Mutating a minibinder against a bacterial isochorismatase

The target, an isochorismatase from Pseudomonadota: MLLDAQRSVLIVIDLQEKLVPAIDKGDDVVANAGKLLEGAGRLGVPVIVSEQYPKGLGLTVDDIASKLPNESKTIAKLTFSAARSEDFRRDLSALRGRGRDQMVICGTETHVCVLQTVADLLAEDLPVYLVTDASGSRAEPNRRAGVERMAGLGAQCVTSEMVLFEWLEAAGSDDFKELSKLIK

The starting design, a 65-residue minibinder: MSDSGLTPEEREAYREELADRIVAVLDGMDPKTAVGLRYQVAAALAREDNEELERLLEEFRRLAR

In silico complex, binder last:
């Protein structure tokens, strides 16, 4: 199923101040997640942000926080899977009740919080789209194994450019002009 | 070292103090090494396990030497 901006939820996992600097190619992960956030803001895609133990790992990095659309929900968790957080379940349930059934996931670490969140959502029979160029780990072998495992569980692996183009299929020409500048 | 005899409020305050001390040690370590250790703190906090937090503080102080 192609992504539809009217059915999508963007879930940003743990792009935090004391985690991102340790991530292999972390600047690229943050840049690509930023493009997703700009697209979500222009196209009305709701966003849920998770933070793992923010007292210990810091808050969401400024490059992401400054791009959050209005009404974005940020939740703090101590679980690795965001789907086991009560606040996350509440916020996601509300969006699912409004027809938001496509889970677009990015963030860190691919093989830890991202993997466990994706696995839990797939176990609930939700379509999951893992944005592989907006997901990262401290070491590439872990990132690669995490992506392979999620694909084997039934996640659809996509890139940030694929997401933006699929969303724009449902959007007007003005949005295409602005968002196509991010794709270069 | 034991939190025996503490009220629930005192146990929570002690837990927060332990976590703060651990984070201070981790902030002085190499960020890449510290990520996995921060995960262990989060897990101990989720279980409200003060004894584990005490063990982690001692262990992480040794690692930081």
């Amino acid at each position: 199923m192609l992504l539809d901006a009217q059915r999508s939820v963007l879930i940003v996992i743990d792009l935090q101040e004391k985690l991102v600097p340790a991530i292999d190619k972390g600047d690229d992960v943050v840049a690509n997640a930023g493009k997703l956030l700009e697209g979500a803001g222009r196209l009305g895609v709701p966003v849920i942000v998770s933070e793992q133990y923010p007292k210990g790992l810091g808050l969401t990095v400024d490059d992401i926080a400054s791009k959050l659309p209005n009404e974005s929900k940020t939740i703090a968790k101590l679980t690795f899977s965001a789907a086991r957080s009560e606040d996350f379940r509440r916020d996601l349930s509300a969006l699912r009740g409004r027809g938001r059934d496509q889970m677009v996931i990015c963030g860190t670490e691919t093989h830890v919080c991202v993997l466990q969140t994706v696995a839990d959502l797939l176990a609930e029979d939700l379509p999951v789209y893992l944005v592989t160029d907006a997901s990262g780990s401290r070491a590439e072998p872990n990132r690669r194994a995490g992506v392979e495992r999620m694909a084997g569980l039934g996640a659809q692996c996509v890139t940030s450019e694929m997401v933006l183009f699929e969303w724009l299929e449902a959007a007007g020409s003005d949005d295409f002009k602005e968002l196509s500048k991010l794709i270069k | 070292m034991s939190d025996s005899g503490l009220t629930p409020e005192e146990r929570e305050a002690y837990r927060e103090e332990l976590a703060d001390r651990i984070v201070a040690v981790l902030d002085g370590m190499d960020p890449k090494t510290a990520v996995g250790l921060r995960y262990q703190v989060a897990a101990a906090l989720a279980r409200e396990d003060n004894e584990e937090l005490e063990r982690l503080l001692e262990e992480f102080r040794r690692l930081a030497r």

The site is built largely from target loops, which supply Lys18, Leu19, Tyr53, Leu78, Phe80, Glu109 and Arg138, with Ala22, Lys55, Gly56 and Leu57 on helical segments. The binder meets it with two helices. On helix 1, Glu16 and Asp27 form salt bridges with the target's Lys55 and Lys18, and Val23 lies against its Tyr53 and Gly56. Helix 2 runs across the site: Lys32 and Val35 sit by the target's Arg138, Arg38 by its Gly56 and Leu57, Tyr39 by its Phe80 and Glu109, and Val41, Ala42 and Leu45 around its Tyr53.

All structures and outcomes here come from computer prediction, and none has been measured at the bench. Each trial mutates the best design so far, the incumbent, and is compared with it.

Trial 1. M1S leaves the ranking essentially unchanged. The binder's first residue lies in a loop and makes no lasting contact with the target as either methionine or serine, so the interface has little reason to respond. The starting design remains the incumbent.

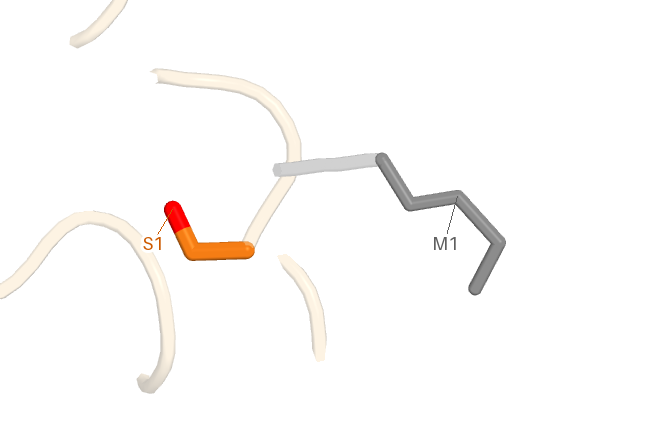
M1S, with the old binder laid onto the new pose and no target residue near enough to draw; in the close-ups the old side chain is gray, the new one orange and target residues blue. Each close-up shows one of several predicted models, with close polar atoms joined by dashes; the text counts only contacts that most of the models share.

Trial 2. E16Q/G36W/A42M ranks far worse. In the incumbent, the binder's Glu16 pairs with the target's Lys55, Gly36 just grazes the target's Arg138, and Ala42 rests against its Tyr53. The mutant cannot be placed reliably on the target, so there are no new contacts to read. Two small residues on the binding face of helix 2 have become bulky and a charge has gone. Crowding is a plausible cause, but no single mutation can be blamed.

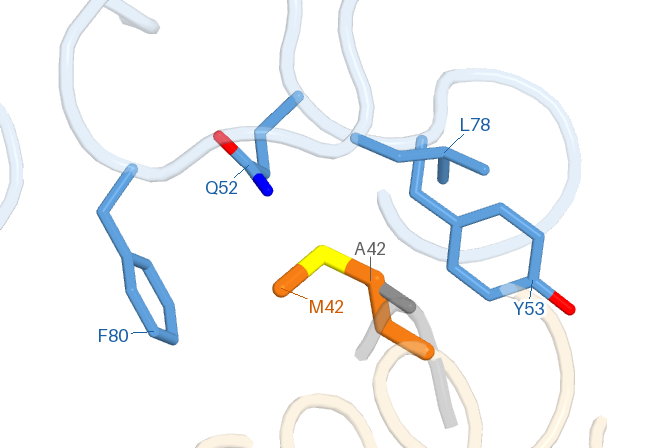
A42M beside the target's Gln52, Tyr53, Leu78 and Phe80.

Trial 3. D27R comes out behind in the prediction. The binder's Asp27, on helix 1, makes a salt bridge with the target's Lys18, whereas the arginine finds no stable partner. There are small rearrangements too: the binder's Arg38 is no longer close to that lysine, and its Lys32 hydrogen-bonds to the target's Arg138 in a different way. The likeliest reading is that a positive side chain is a poor neighbor for the target's Lys18, which may matter more than the missing bridge itself.

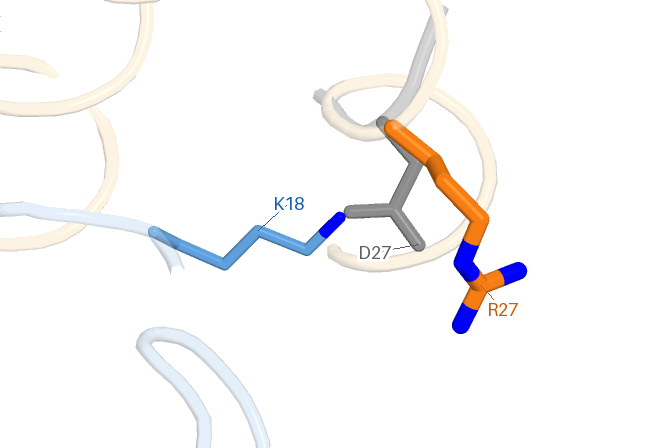
D27R and the target's Lys18.

Trial 4. With A19K/K32R/V35Y, predicted affinity falls sharply. Beforehand, the binder's Ala19 is at the very edge of the target's Tyr53, its Lys32 lies along the target's Ala22 and Arg138, and its Val35 fits against the target's Leu19 and Arg138. Afterwards the prediction settles on no trustworthy arrangement. A tyrosine may be too large for the valine's place, and a new lysine adds positive charge near a site that already has plenty, but these are guesses about mutations tested together.

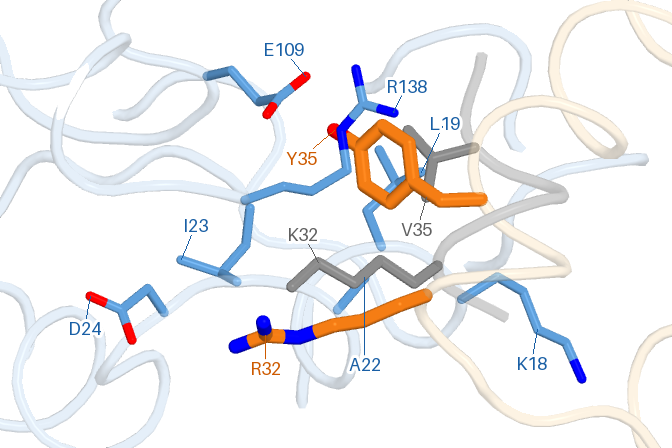
V35Y and K32R among target residues including Lys18, Leu19, Ala22, Glu109 and Arg138.

Trial 5. Y39F ranks far worse. The binder's Tyr39, in the middle of helix 2, sets its ring against the target's Phe80 and hydrogen-bonds to Glu109. Phenylalanine keeps the contact with Phe80 and also meets the target's Leu19 and Gln52, but it cannot make the hydrogen bond. Elsewhere the binder's Lys32 loses its bond to the backbone of the target's Arg138, and a new salt bridge from the binder's Asp20 to the target's Lys55 does not rescue the design. The mutation removes only a hydroxyl, so that group probably matters a great deal, both satisfying the carboxylate and positioning the ring.

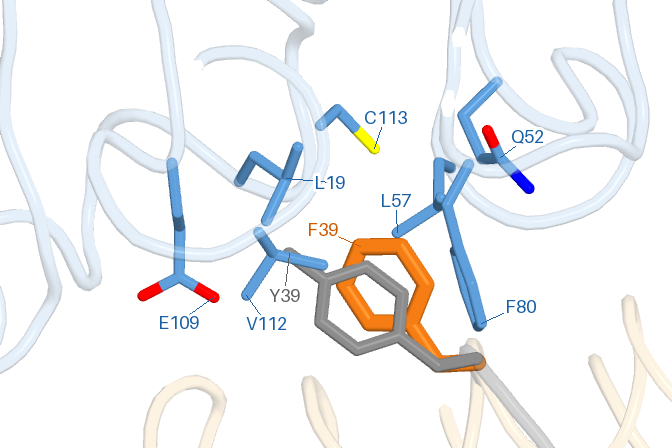
Y39F surrounded by target residues including Leu19, Gln52, Phe80 and Glu109.

Trial 6. A46E comes out ahead in the prediction. The binder's Ala46, further along helix 2, hardly reaches the target's Leu78, while the longer glutamate lies against both Leu78 and Thr79. No salt bridge or hydrogen bond appears. The added surface contact may help in this design, although it is thin evidence for a specific need for glutamate. The mutant becomes the incumbent.

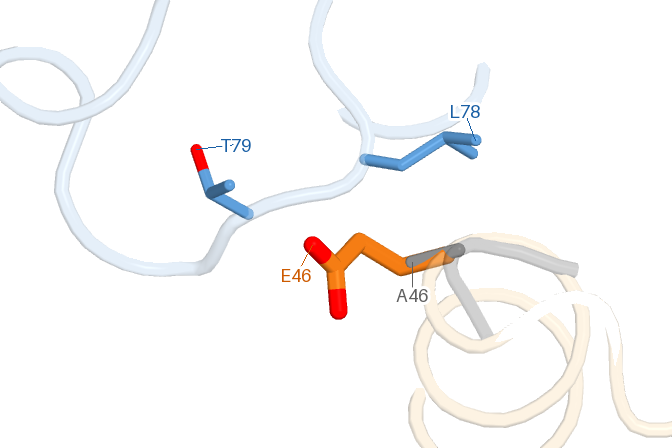
A46E next to the target's Leu78 and Thr79.

Trial 7. Y39V sends predicted affinity steeply down. In the incumbent, the binder's Tyr39 contacts the target's Phe80, Glu109 and Val112 and keeps its hydrogen bond to Glu109. The short, branched valine only brushes Phe80. The binder's Val35 and Ala42 pick up contacts with the target's Ala22 and Gln52 respectively, which are evidently no substitute. Taken with the phenylalanine result, this suggests that the position needs a polar tip and the length to deliver it to the target's Glu109.

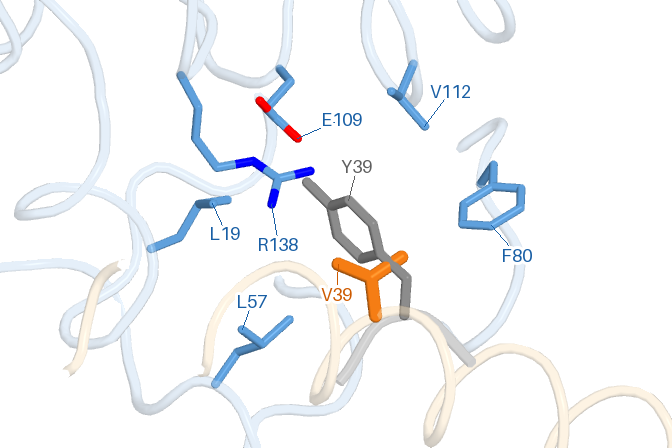
Y39V with target residues including Phe80, Glu109 and Val112.

Trial 8. R38A ranks better. The binder's Arg38, on helix 2, hydrogen-bonds to the backbone of the target's Gly56 and leans on Leu57, but it also brings its positive charge close to the target's Lys18. Alanine gives up the hydrogen bond, keeps the Leu57 contact and removes the like-charge pairing. The backbone of the binder's Lys32 also gains a hydrogen bond to the target's Arg138. Presumably the repulsion, or the arginine's bulk, costs more than its hydrogen bond is worth. R38A joins A46E in the incumbent.

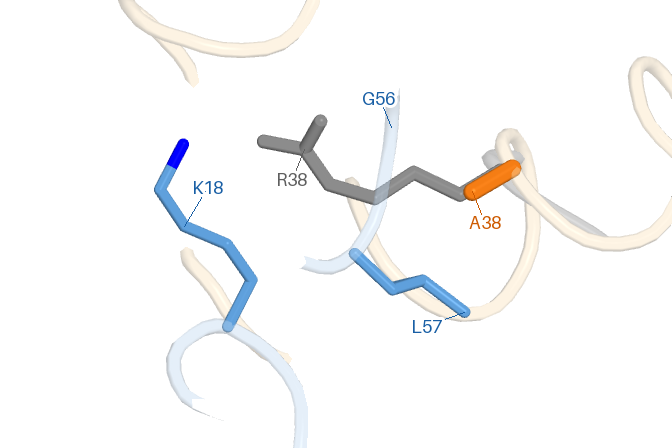
R38A near the target's Lys18, Gly56 and Leu57.

Trial 9. D20S/V41M/E46S falls behind in the prediction. The binder's Asp20 forms a salt bridge with the target's Lys55 in the incumbent, and serine makes no persistent contact in its place. Met41 meets the target's Tyr53 as Val41 does, and Ser46 meets its Leu78 as Glu46 does, but the binder's neighboring Ala42 loses contact with Tyr53. Either the missing interaction with Lys55 or a disturbed fit around the tyrosine could be responsible, and this trial cannot separate them.

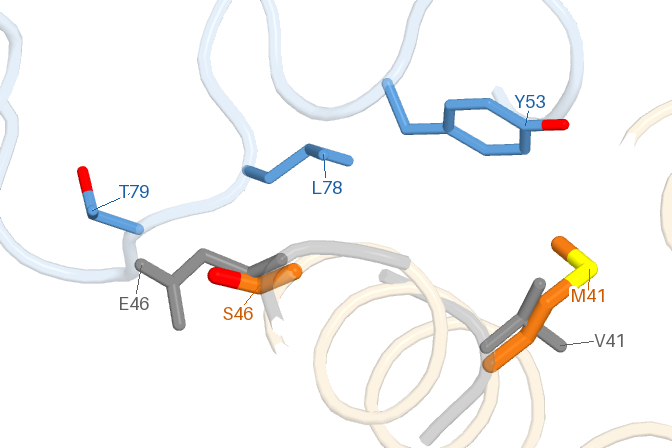
E46S and V41M with the target's Tyr53, Leu78 and Thr79.

Trial 10. A42Q lowers predicted affinity. The binder's Ala42 simply rests on the target's Tyr53. Glutamine keeps that contact, extends to the target's Gln52, Leu78 and Phe80, and hydrogen-bonds to Gln52 and the backbone of Leu78. The binder's Pro31 also reaches the target's Ala22. This looks like a richer interface, so the contacts do not explain the result. Perhaps burying an amide in a confined space costs more than its bonds return. Alanine stays.

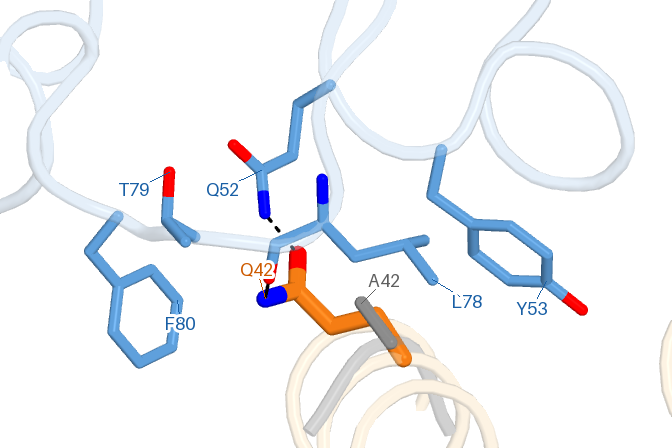
A42Q among the target's Gln52, Tyr53, Leu78, Thr79 and Phe80.

Trial 11. K32Y ranks about level with the incumbent. The binder's Lys32, near the start of helix 2, contacts the target's Ala22 and Arg138 and hydrogen-bonds to the arginine through its own backbone. Tyrosine loses Ala22 but preserves both interactions with Arg138. A main-chain bond is available to either residue, which may be why such different side chains are interchangeable here. The lysine is retained.

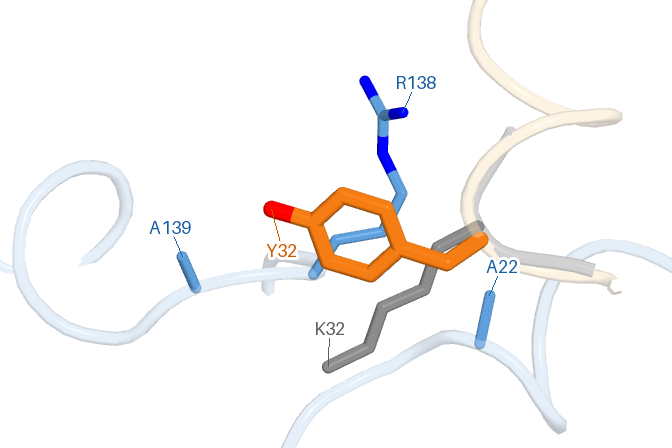
K32Y alongside the target's Ala22, Arg138 and Ala139.

Trial 12. A19N/I22F/A24P raises predicted affinity. All three mutations are on helix 1. Where the binder's Ala19 only skims the target's Tyr53, asparagine hydrogen-bonds to it and lies against both Tyr53 and Lys55. The binder's Phe22 makes a glancing contact with Tyr53 that Ile22 lacks, and position 24 stays clear of the target as alanine or proline.

The binder also appears to settle differently. Its Leu26 takes over from Val23 against the target's Gly56, its Pro31 meets the target's Ala22, and its Ala38 reaches the target's Tyr53. Asn19 offers the most visible explanation, but proline tends to bend a helix and could contribute indirectly, so the gain belongs to the set. All three are carried forward.

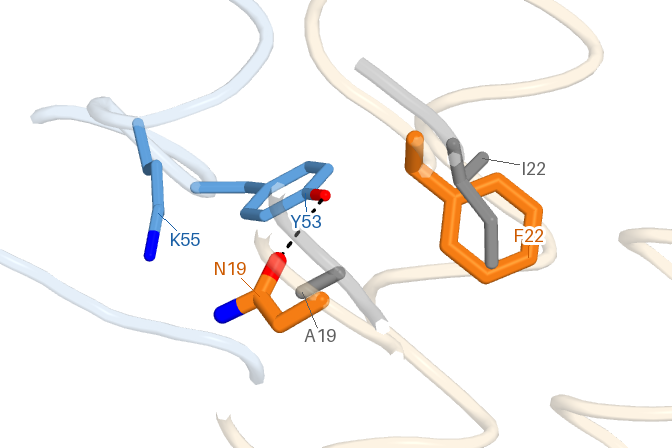
A19N and I22F by the target's Tyr53 and Lys55.

Trial 13. E46A makes no clear difference to the ranking. Returning the binder's position 46 to alanine gives up the contact with the target's Thr79 and leaves only a faint one with Leu78. This undoes the mutation that helped in trial 6, yet costs nothing apparent. The glutamate's value seems to depend on the rest of the design, and the later changes may have made it dispensable. The incumbent keeps Glu46.

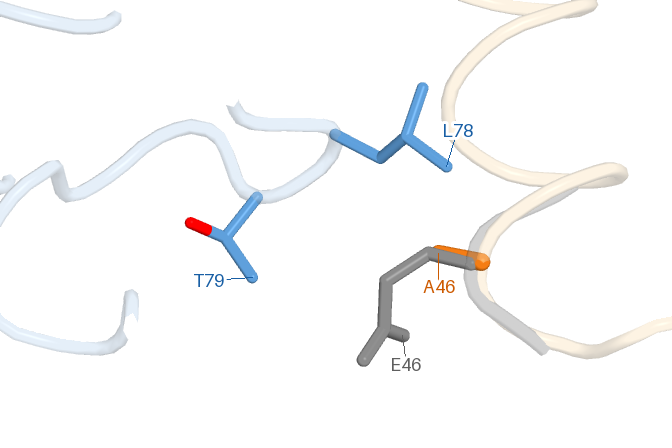
E46A at the target's Leu78 and Thr79.

Trial 14. D27W comes out roughly even in the prediction. The salt bridge from the binder's Asp27 to the target's Lys18 disappears. Instead, tryptophan lies against the target's Lys18 and Gly58, hydrogen-bonds to the backbone of its Gly56, and bonds to Lys18 through its own backbone. These contacts may compensate for the bridge, or the bridge may be worth little. Either way, the position does not require a negative charge. Asp27 remains.

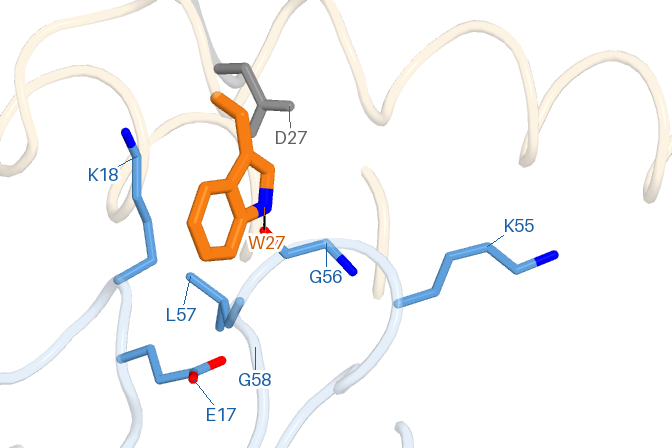
D27W with target residues including Lys18, Gly56 and Gly58.

Trial 15. D27E leaves predicted affinity about where it is. Glutamate keeps the charge of the binder's Asp27, but with its extra methylene it makes only marginal contact with the target's Lys18 and no salt bridge. Since nothing replaces the bridge this time, it probably contributes little in this incumbent. That supports reading the arginine's penalty in trial 3 as an effect of positive charge, though that test used an earlier design. The aspartate is again kept.

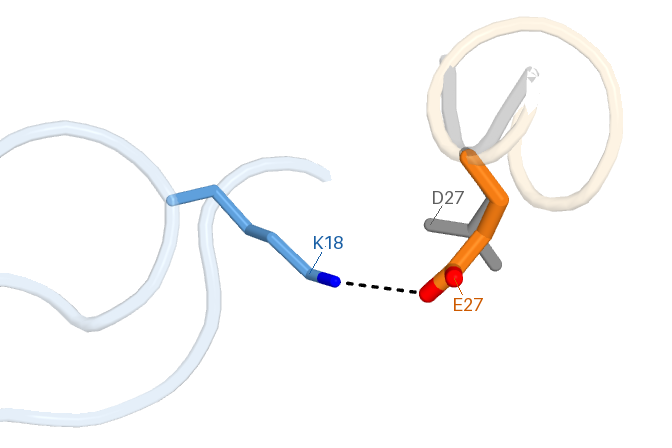
D27E and the target's Lys18.

Trial 16. L26G/K32S/Y39F ends up far behind in the prediction. Glycine loses the contact that the binder's Leu26 makes with the target's Gly56, and may loosen helix 1. Ser32 retains the backbone bond to the target's Arg138 but not the lysine's side-chain contacts. Phe39 touches the target's Leu19, Gln52, Leu57, Phe80 and Glu109 without the tyrosine's hydrogen bond. Helix 1 loses more besides: the binder's Asn19, Val23 and Asp27 give up their fit against the target's Tyr53, Lys55 and Lys18 respectively. Y39F alone does heavy damage in trial 5 and is the leading suspect, but the other mutations may add to it.

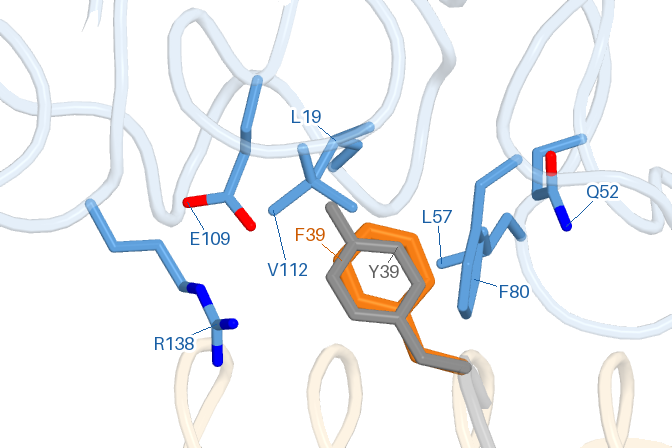
Y39F among target residues including Leu19, Gln52, Leu57, Phe80 and Glu109.

Trial 17. E46Q ranks about the same as the incumbent. Glutamine keeps the binder in contact with the target's Leu78 and lets go of Thr79. With alanine also tolerated, neither charge nor length seems important at position 46 in this background. The mutation is not adopted.

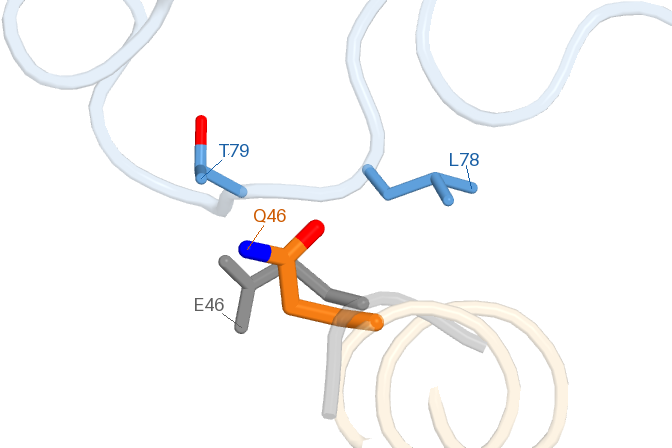
E46Q beside the target's Leu78 and Thr79.

Trial 18. D20N has no appreciable effect on predicted affinity. The salt bridge between the binder's Asp20 and the target's Lys55 becomes a hydrogen bond to the same lysine. A neutral acceptor of similar shape is apparently enough, and the incumbent stands.

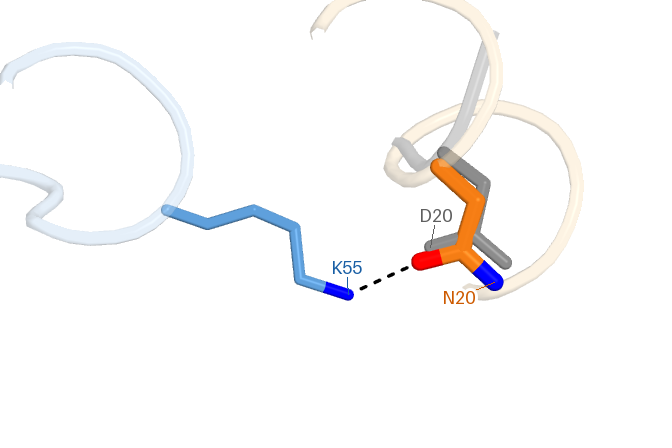
D20N and the target's Lys55.

The best design overall is the one from trial 12, which carries A19N/I22F/A24P/R38A/A46E. It ranks far better than the starting design, and its interface is predicted with confidence.

Its sequence: MSDSGLTPEEREAYREELNDRFVPVLDGMDPKTAVGLAYQVAAALEREDNEELERLLEEFRRLAR

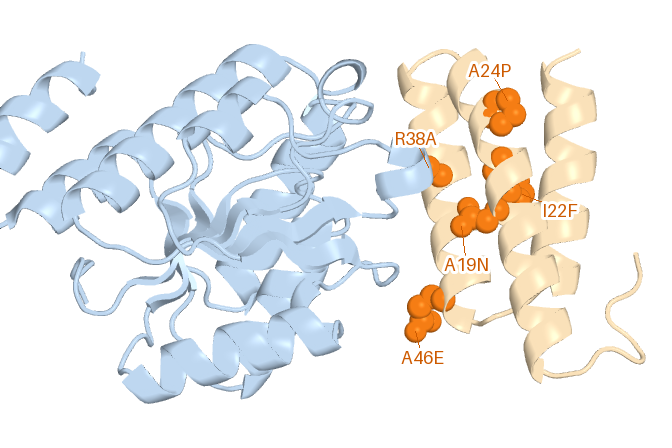
The whole final complex, with the target pale blue, the binder pale orange and the side chains that differ from the start shown as orange spheres.

The predictions favor, above all, a tyrosine at binder position 39, with its ring against the target's Phe80 and Val112 and its hydroxyl bonded to Glu109. Both phenylalanine and valine fare much worse there. On either side they favor small residues: alanine over arginine at 38, by the target's Leu57, and alanine over glutamine at 42. These two, with the binder's Val41 and Leu45, form a nonpolar surface for the target's Tyr53, while the binder's Val35 covers the target's Leu19 and Arg138. On helix 1, the preferred design has Asn19 bonded to the target's Tyr53, accompanied by Phe22 and Pro24, whose separate contributions are unknown.

The edges of the interface are more forgiving. Binder position 20 can meet the target's Lys55 with aspartate or asparagine, and 27 accepts aspartate, glutamate or tryptophan. Position 32 takes lysine or tyrosine while its backbone bonds to the target's Arg138, and 46 tolerates glutamate, glutamine or alanine in the final design. The predictions argue against positive charge near the target's Lys18, against losing the hydroxyl at 39 and, less certainly, against adding bulk at 35, 36 or 42 on the binding face of helix 2.